Substitutions in a nanobody against Thermovirga Prp

The site on the ribosomal processing cysteine protease Prp from Thermovirga posed a problem of mixed chemistry. It consisted mostly of β-strands, with aromatic rings and small hydrophobic groups lying among acidic and basic side chains. A binder had to cover the greasy patches without leaving the neighboring charges stranded from water. All structures and binding effects described here were computed, and none was tested by experiment.

The target sequence was: MTNVRIYREGRKIKAIEVEGHSGYDEYGKDIVCSALSTVVQMVELGIREVLKCSGYDVKQDKERGFMGIYLLDSEDCEKAQILLETAAKSLKAIENGYGDYVKVWEVAHND

The starting nanobody (VHH) was: QVQLQESGGGLVQPGGSLRLSCAASGTDSSVNPDGWYRQAPGKERELVASILFNGKAFYAESVEGRFTISRDNVKNTLYLQMNSLKPEDTAMYYCRDADSGSWGQGTQVTVSS

Here is the predicted structure of the unmutated complex.
């Protein structure tokens, strides 16, 4: 099962993490894993090359099926919220279609 | 093979406090537990608290202001301080390391008068 975590601070998404194997199919043929990976990679690409914002960080471990995108507190990348919110909605839609293989978790930090 | 072991659960009265601990057992010291989950009977498992690599903590709305997650990086131990406990907090509590995907065995927390 793949676990997706969405971290919010107030109304803003601060991080999205995707981890684990979906178990839908073998590696390289797993359309659920491919869909999840595509959503997260598209967010990173959009922040880096379309918005040209450097106020984020990425952690990745392909062997363990982990990818995380994090907005840095010291940087302002407000337009990234469009990408992050779109990704969050897409990940929840995948959960709705493949709920035996994907679980989306949401948590918040309120200062 | 790495296993996570929770401890600190038990029976407590409403308004009481408990402190849960999660430590890695096994041969791989690179396991870093980073989240607490819970599952009440007949309910789905839910994420209760998580701590990011930069130390920032995040909580489910139902426990915000009452629970505190922390980590001792020297001992590689994850903690959950649970204050102002309510009957609704009764569940099996599990820790998890997202990198390895490892779950603990769970520790029972029961809040009852």

Residues were numbered sequentially along each chain, with no antibody numbering scheme. In the starting model, the binder's CDR2 lay against target Tyr7, Tyr70 and the strand from Val107 to His109. Its framework covered target Trp105, and CDR3 reached target Glu19. Each mutant was built on the working design, the best one up to that point, and compared with it.

Introducing L52G into the binder sharply lowered its predicted affinity. Leu52, in CDR2, had rested against target Tyr7 and Tyr70, whereas the glycine mutant could not be placed reliably on the target. Glycine offers no side chain to cover those rings, so the loss of a hydrophobic contact was a likely cause. Leu52 was kept.

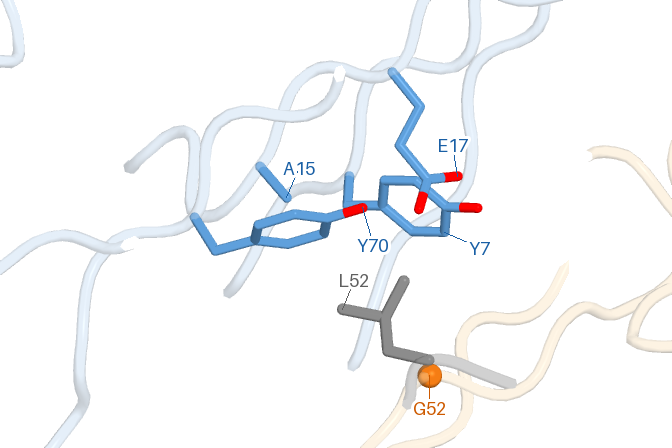
L52G laid onto the earlier design's pose near target Tyr7 and Tyr70, with the old side chain gray, the new one orange and target residues blue. Only one of the repeated predictions is pictured each time, with dashes for its possible hydrogen bonds; the text counts only contacts that most of the models share.

Once F53W and A98N were made together, the binder was predicted to bind much more tightly. In CDR2, Phe53 had touched target Lys59 and Tyr70, and the larger tryptophan lay against Tyr70 and Leu72. In CDR3, position 98 exchanged alanine's contact with target Glu19 for asparagine's contact with target Arg5. A broad ring suits a hydrophobic patch and an amide suits charged surroundings, but this mutant could not separate their effects. It became the working design.

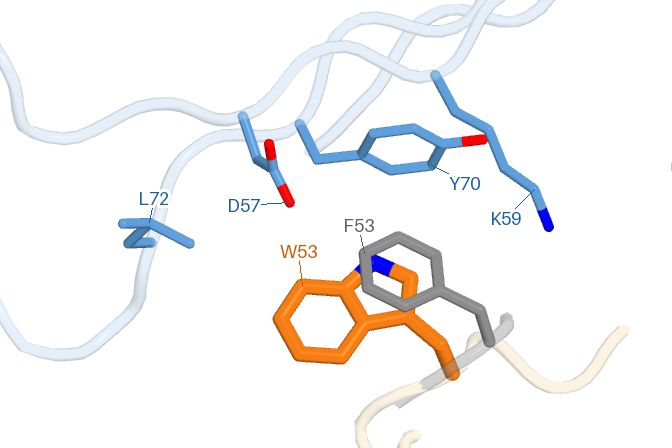
F53W beside target Lys59, Tyr70 and Leu72.

In the model, F58E appeared to leave the binder far worse at binding. Phe58, in CDR2, had fitted among target Tyr7, Arg8, Lys14, Val107, Ala108 and His109, and no dependable complex emerged with glutamate. Despite the basic residues nearby, a carboxylate was probably a poor replacement for a flat ring against so much nonpolar surface. The substitution was dropped.

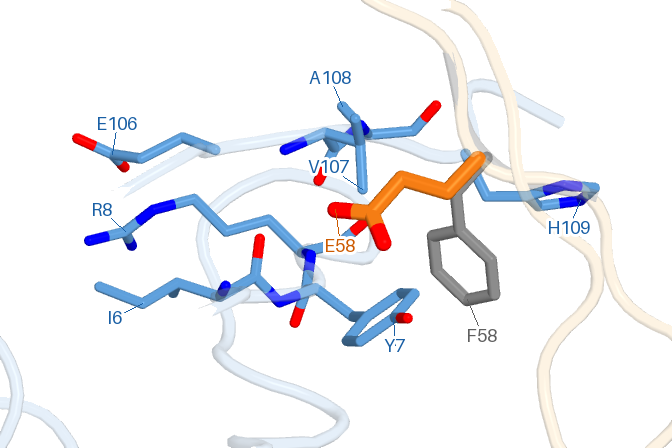
F58E laid onto the earlier design's pose, near target Tyr7, Arg8, Val107 and His109.

N98F left the predicted hold on the target much looser than that of the working design. Where Asn98 had touched only target Arg5, phenylalanine spread over Asn3, Val4, Arg5, Glu17, Val18, Glu19 and Phe66. Target Arg5 also changed partners, losing its hydrogen bond to binder Tyr37 and its closeness to binder Arg96, while gaining a salt bridge to binder Asp34 and a hydrogen bond to binder Ser50. The bulky ring may have disturbed this polar network and screened charged groups from water. Its extra contacts brought no benefit, and Asn98 stayed.

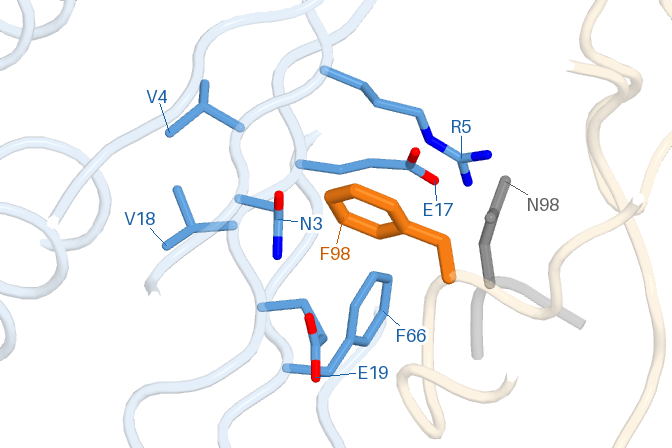
N98F among target Asn3, Arg5, Glu17, Glu19 and Phe66.

Put simply, D99Q was predicted to make the binder stick more tightly. Asp99, in CDR3, had formed a salt bridge with target Lys59, and glutamine gave this up to lie against target Phe66. An exposed salt bridge is often worth little because water competes for both partners, and the longer side chain may have gained more by reaching the ring. Gln99 entered the working design.

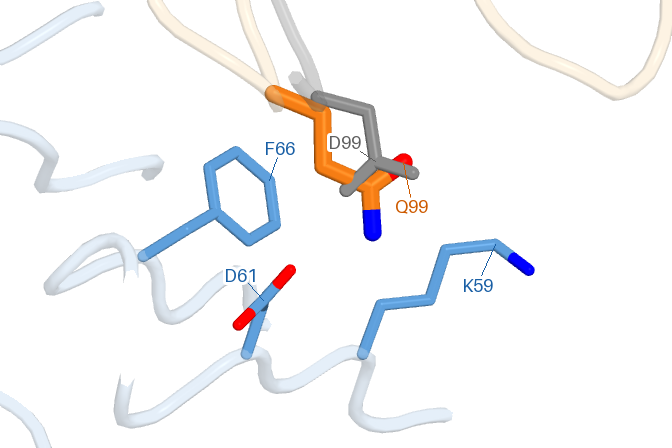
D99Q near target Lys59, Asp61 and Phe66.

Introducing N98S greatly reduced the predicted affinity. Asparagine had sat against target Arg5, but serine only grazed Arg5, Glu19 and Phe66. Polarity alone was evidently insufficient. Together with the phenylalanine result, this suggested that the position needed both moderate length and a polar end. Asn98 was retained.

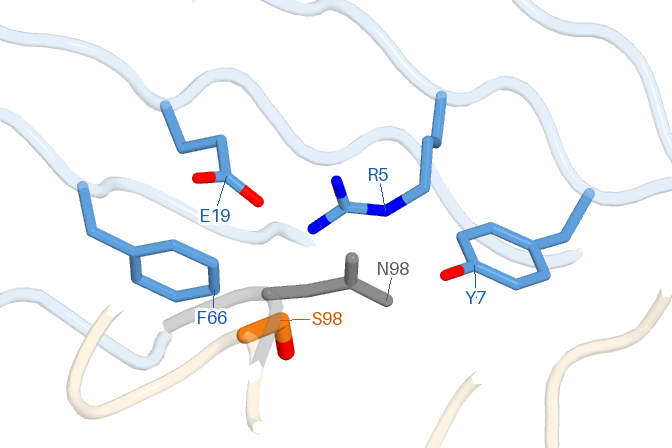
N98S near target Arg5, Glu19 and Phe66.

Once F58M was in place, the binder was expected to bind far more loosely. The contacts of Phe58 with target Tyr7, Arg8 and Val107 through His109 gave way to an uncertain placement of the whole binder. Methionine is hydrophobic but flexible and narrow, so the result pointed to a need for the ring's shape as well as its nonpolar character. The working design was unchanged.

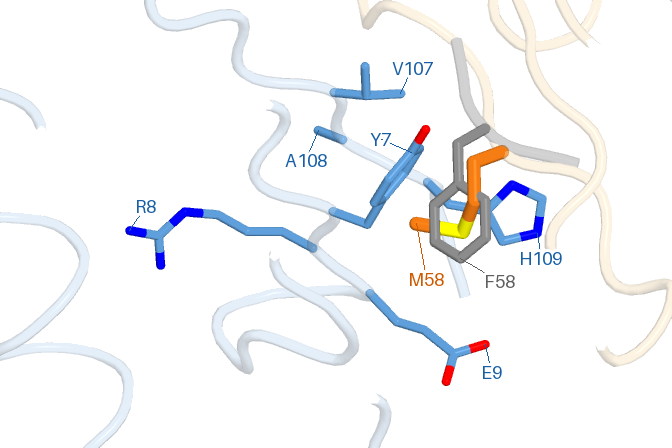
F58M beside target Tyr7, Arg8, Val107 and His109.

In the model, Y59R appeared to leave the binder no better or worse at binding. Both residues at this CDR2 position made a backbone-to-backbone hydrogen bond with target Ala108, an interaction that needs no particular side chain. Arginine added a salt bridge to Asp111, at the target's C-terminus, where exposure to water may have limited its value. Tyr59 was kept.

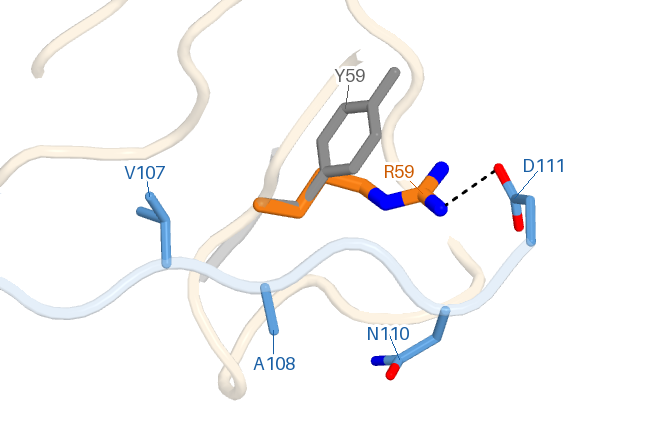
Y59R beside target Ala108, Asn110 and Asp111.

Q99Y left the predicted hold about as it was. Tyrosine preserved glutamine's contact with target Phe66, added contacts with target Asp61 and Arg64, and hydrogen-bonded to Asp61. Reaching Phe66 seemed to be sufficient, and the contacts did not show why the additions gave nothing further. Gln99 remained.

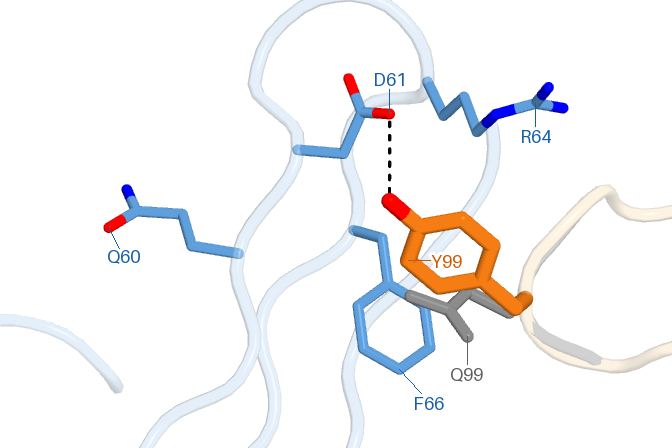
Q99Y near target Asp61, Arg64 and Phe66.

Together, F58L and S100A were predicted to make the binder stick far less tightly. Phe58 had occupied its site between target Tyr7 and His109, and Ser100, in CDR3, had touched target Arg64. The double mutant had no trustworthy bound arrangement. Loss of the ring would fit the earlier results at position 58, although a contribution from S100A could not be excluded. Neither substitution was kept.

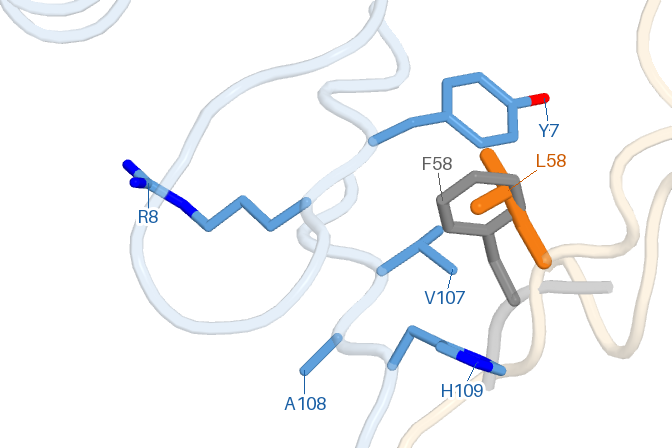
F58L near target Tyr7, Arg8, Val107 and His109.

Introducing N98I and S100T cut the predicted affinity steeply. The original side chains had met target Arg5 and Arg64, respectively, and the mutant gave no convincing complex in which to follow those contacts. Both new residues branch close to the backbone, which can restrict a loop, and isoleucine also lacks asparagine's amide. Either substitution could have been responsible, and both were discarded.

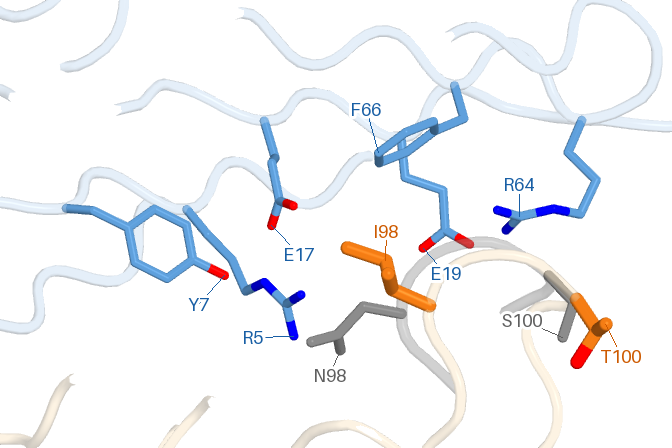
N98I and S100T near target Arg5, Glu19, Arg64 and Phe66.

Once W53F restored the starting residue, the binder was predicted to bind much as before. In this comparison tryptophan touched target Lys59 and Leu72, while phenylalanine touched Lys59 and Tyr70. Either ring seemed adequate, which suggested that A98N had supplied most of the earlier joint gain, although position 99 had changed in the meantime. Trp53 stayed in the working design.

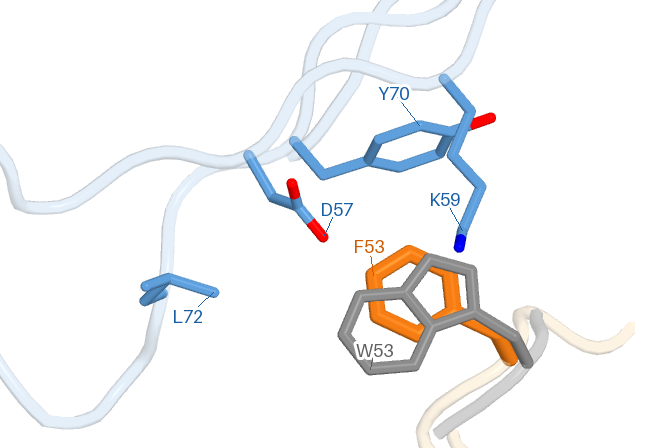
W53F beside target Lys59, Tyr70 and Leu72.

In the model, A57G appeared to leave the binder better at binding. This CDR2 position kept its backbone hydrogen bond to target His109. Elsewhere, binder Lys56 lost its salt bridge to target Asp73, and binder Glu64 lost contact with target Asn110. These changes did not explain the gain, though glycine's backbone freedom may have let the loop settle more comfortably. Gly57 was carried forward.

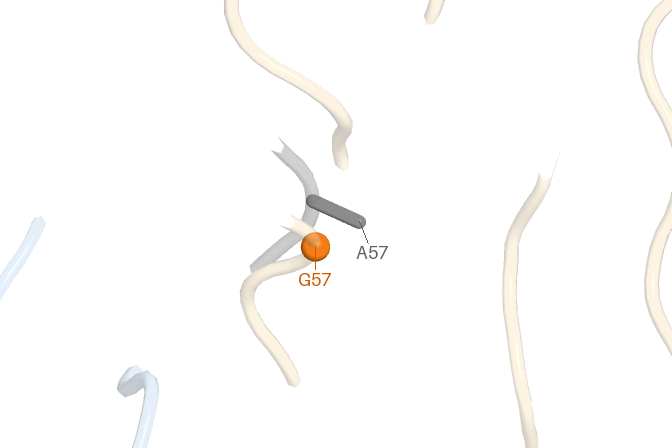
A57G, with no target residue close enough to be drawn.

W53P with Q99E left the predicted hold essentially unchanged. Proline touched target Tyr70, as tryptophan had. Glutamate kept the contact with target Phe66 and formed a salt bridge with target Lys59, but also brought its charge close to target Asp61. Attraction and repulsion may have offset each other, as might the two substitutions themselves. Neither was adopted.

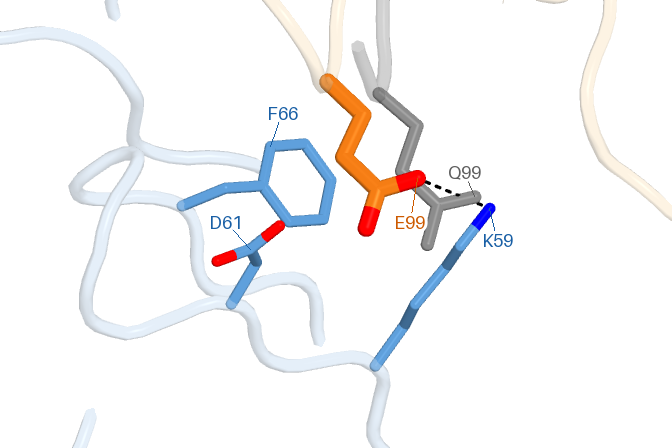
Q99E near target Lys59, Asp61 and Phe66.

L52Q was predicted to make the binder stick less tightly. Glutamine still touched target Tyr7, as leucine had, but binder Phe58 lost contact with target Lys14, and binder Ser100 lost its backbone hydrogen bond to target Arg64. The penalty was milder than with glycine, consistent with a polar side chain only partly replacing leucine's hydrophobic cover. Leu52 was retained.

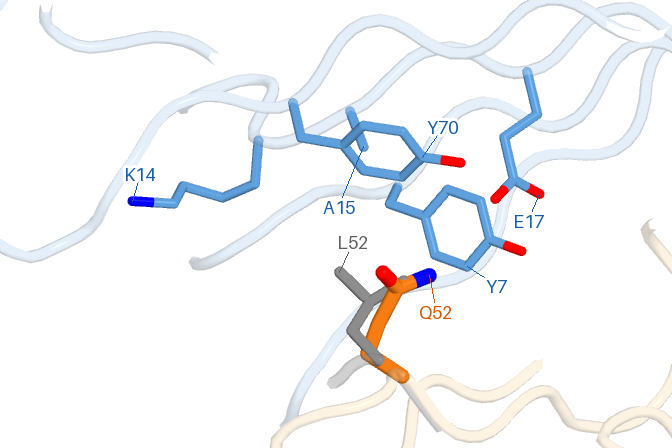
L52Q near target Tyr7, Lys14 and Tyr70.

Introducing R96P and S100G into CDR3 lowered the predicted affinity by a wide margin. Arg96 had formed a salt bridge with target Glu19, despite lying near the like charge of target Arg5, and Ser100 had made a backbone hydrogen bond to target Arg64. Neither replacement kept a stable contact, and binder Asn98 and Gln99 also came away from target Arg5 and Phe66. The loop seemed to have disengaged, though the cause could not be assigned to one substitution. The pair was set aside.

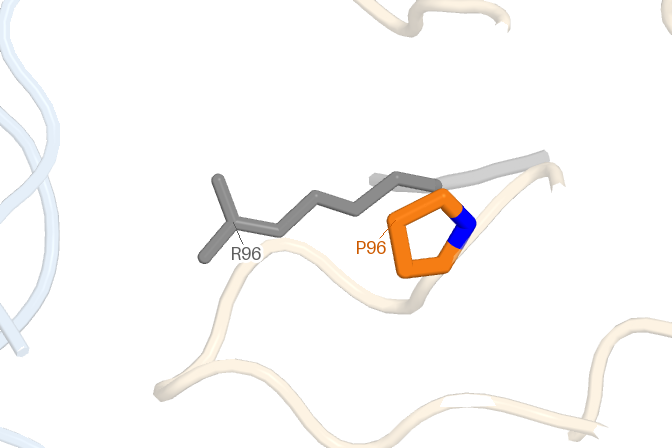
R96P, with the old binder laid onto the new pose and no target residue close enough to be drawn.

Once W53M and G57Q were combined, the binder was expected to bind much more loosely. Position 53 moved from target Tyr70 to Lys59, while Gln57 kept the backbone hydrogen bond to target His109. Binder Lys56 regained its salt bridge to target Asp73 but no longer rested against Glu9, binder Phe58 left target Lys14, and binder Tyr59 and Glu64 touched target Asn110. This partly reversed the shifts seen with A57G. Given the tolerance shown at position 53, the larger residue at 57 was a plausible but unisolated cause. Both substitutions were dropped.

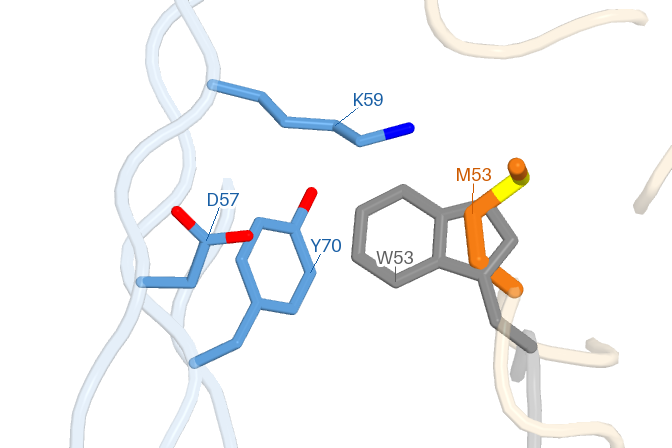
W53M near target Asp57, Lys59 and Tyr70.

The best design overall carried F53W, A57G, A98N and D99Q. It was predicted to bind far better than the starting nanobody, and its interface was modeled with confidence.

Its sequence was: QVQLQESGGGLVQPGGSLRLSCAASGTDSSVNPDGWYRQAPGKERELVASILWNGKGFYAESVEGRFTISRDNVKNTLYLQMNSLKPEDTAMYYCRDNQSGSWGQGTQVTVSS

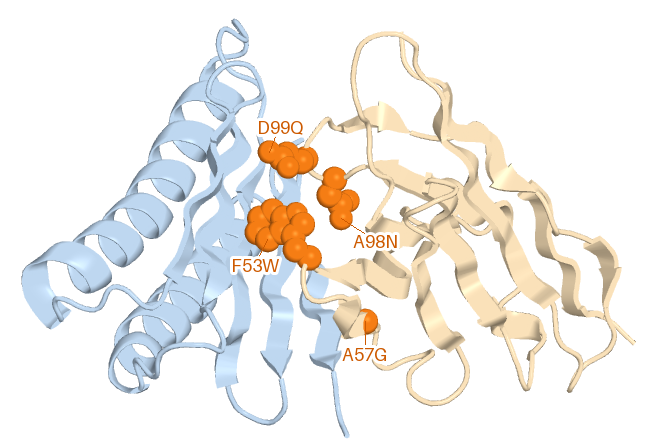
The final complex, with the target pale blue, the binder pale orange and the side chains that differ from the start shown as orange spheres.

The predictions favored a binder whose CDR2 covered target Tyr7 and followed the strand from Val107 to His109. That called for an aromatic ring at binder position 58, hydrophobic leucine at 52 and glycine at 57, with backbone hydrogen bonds from 57 and 59 to the target strand. Positions 53 and 59 tolerated some variety. Binder Tyr37 and Leu47 covered target Trp105, and binder Ser50 and Lys56 paired with target Tyr7 and Glu9, though none of these four was varied.

In CDR3, the predictions favored the compact amide of Asn98 against target Arg5 and a side chain at 99 long enough to reach target Phe66, with binder Arg96 and Ser100 left facing target Glu19 and Arg64. They argued against removing the ring at 58, shrinking 52 or making it polar, and placing either a very small or a bulky hydrophobic residue at 98. Extra contacts and exposed salt bridges did not by themselves improve predicted binding.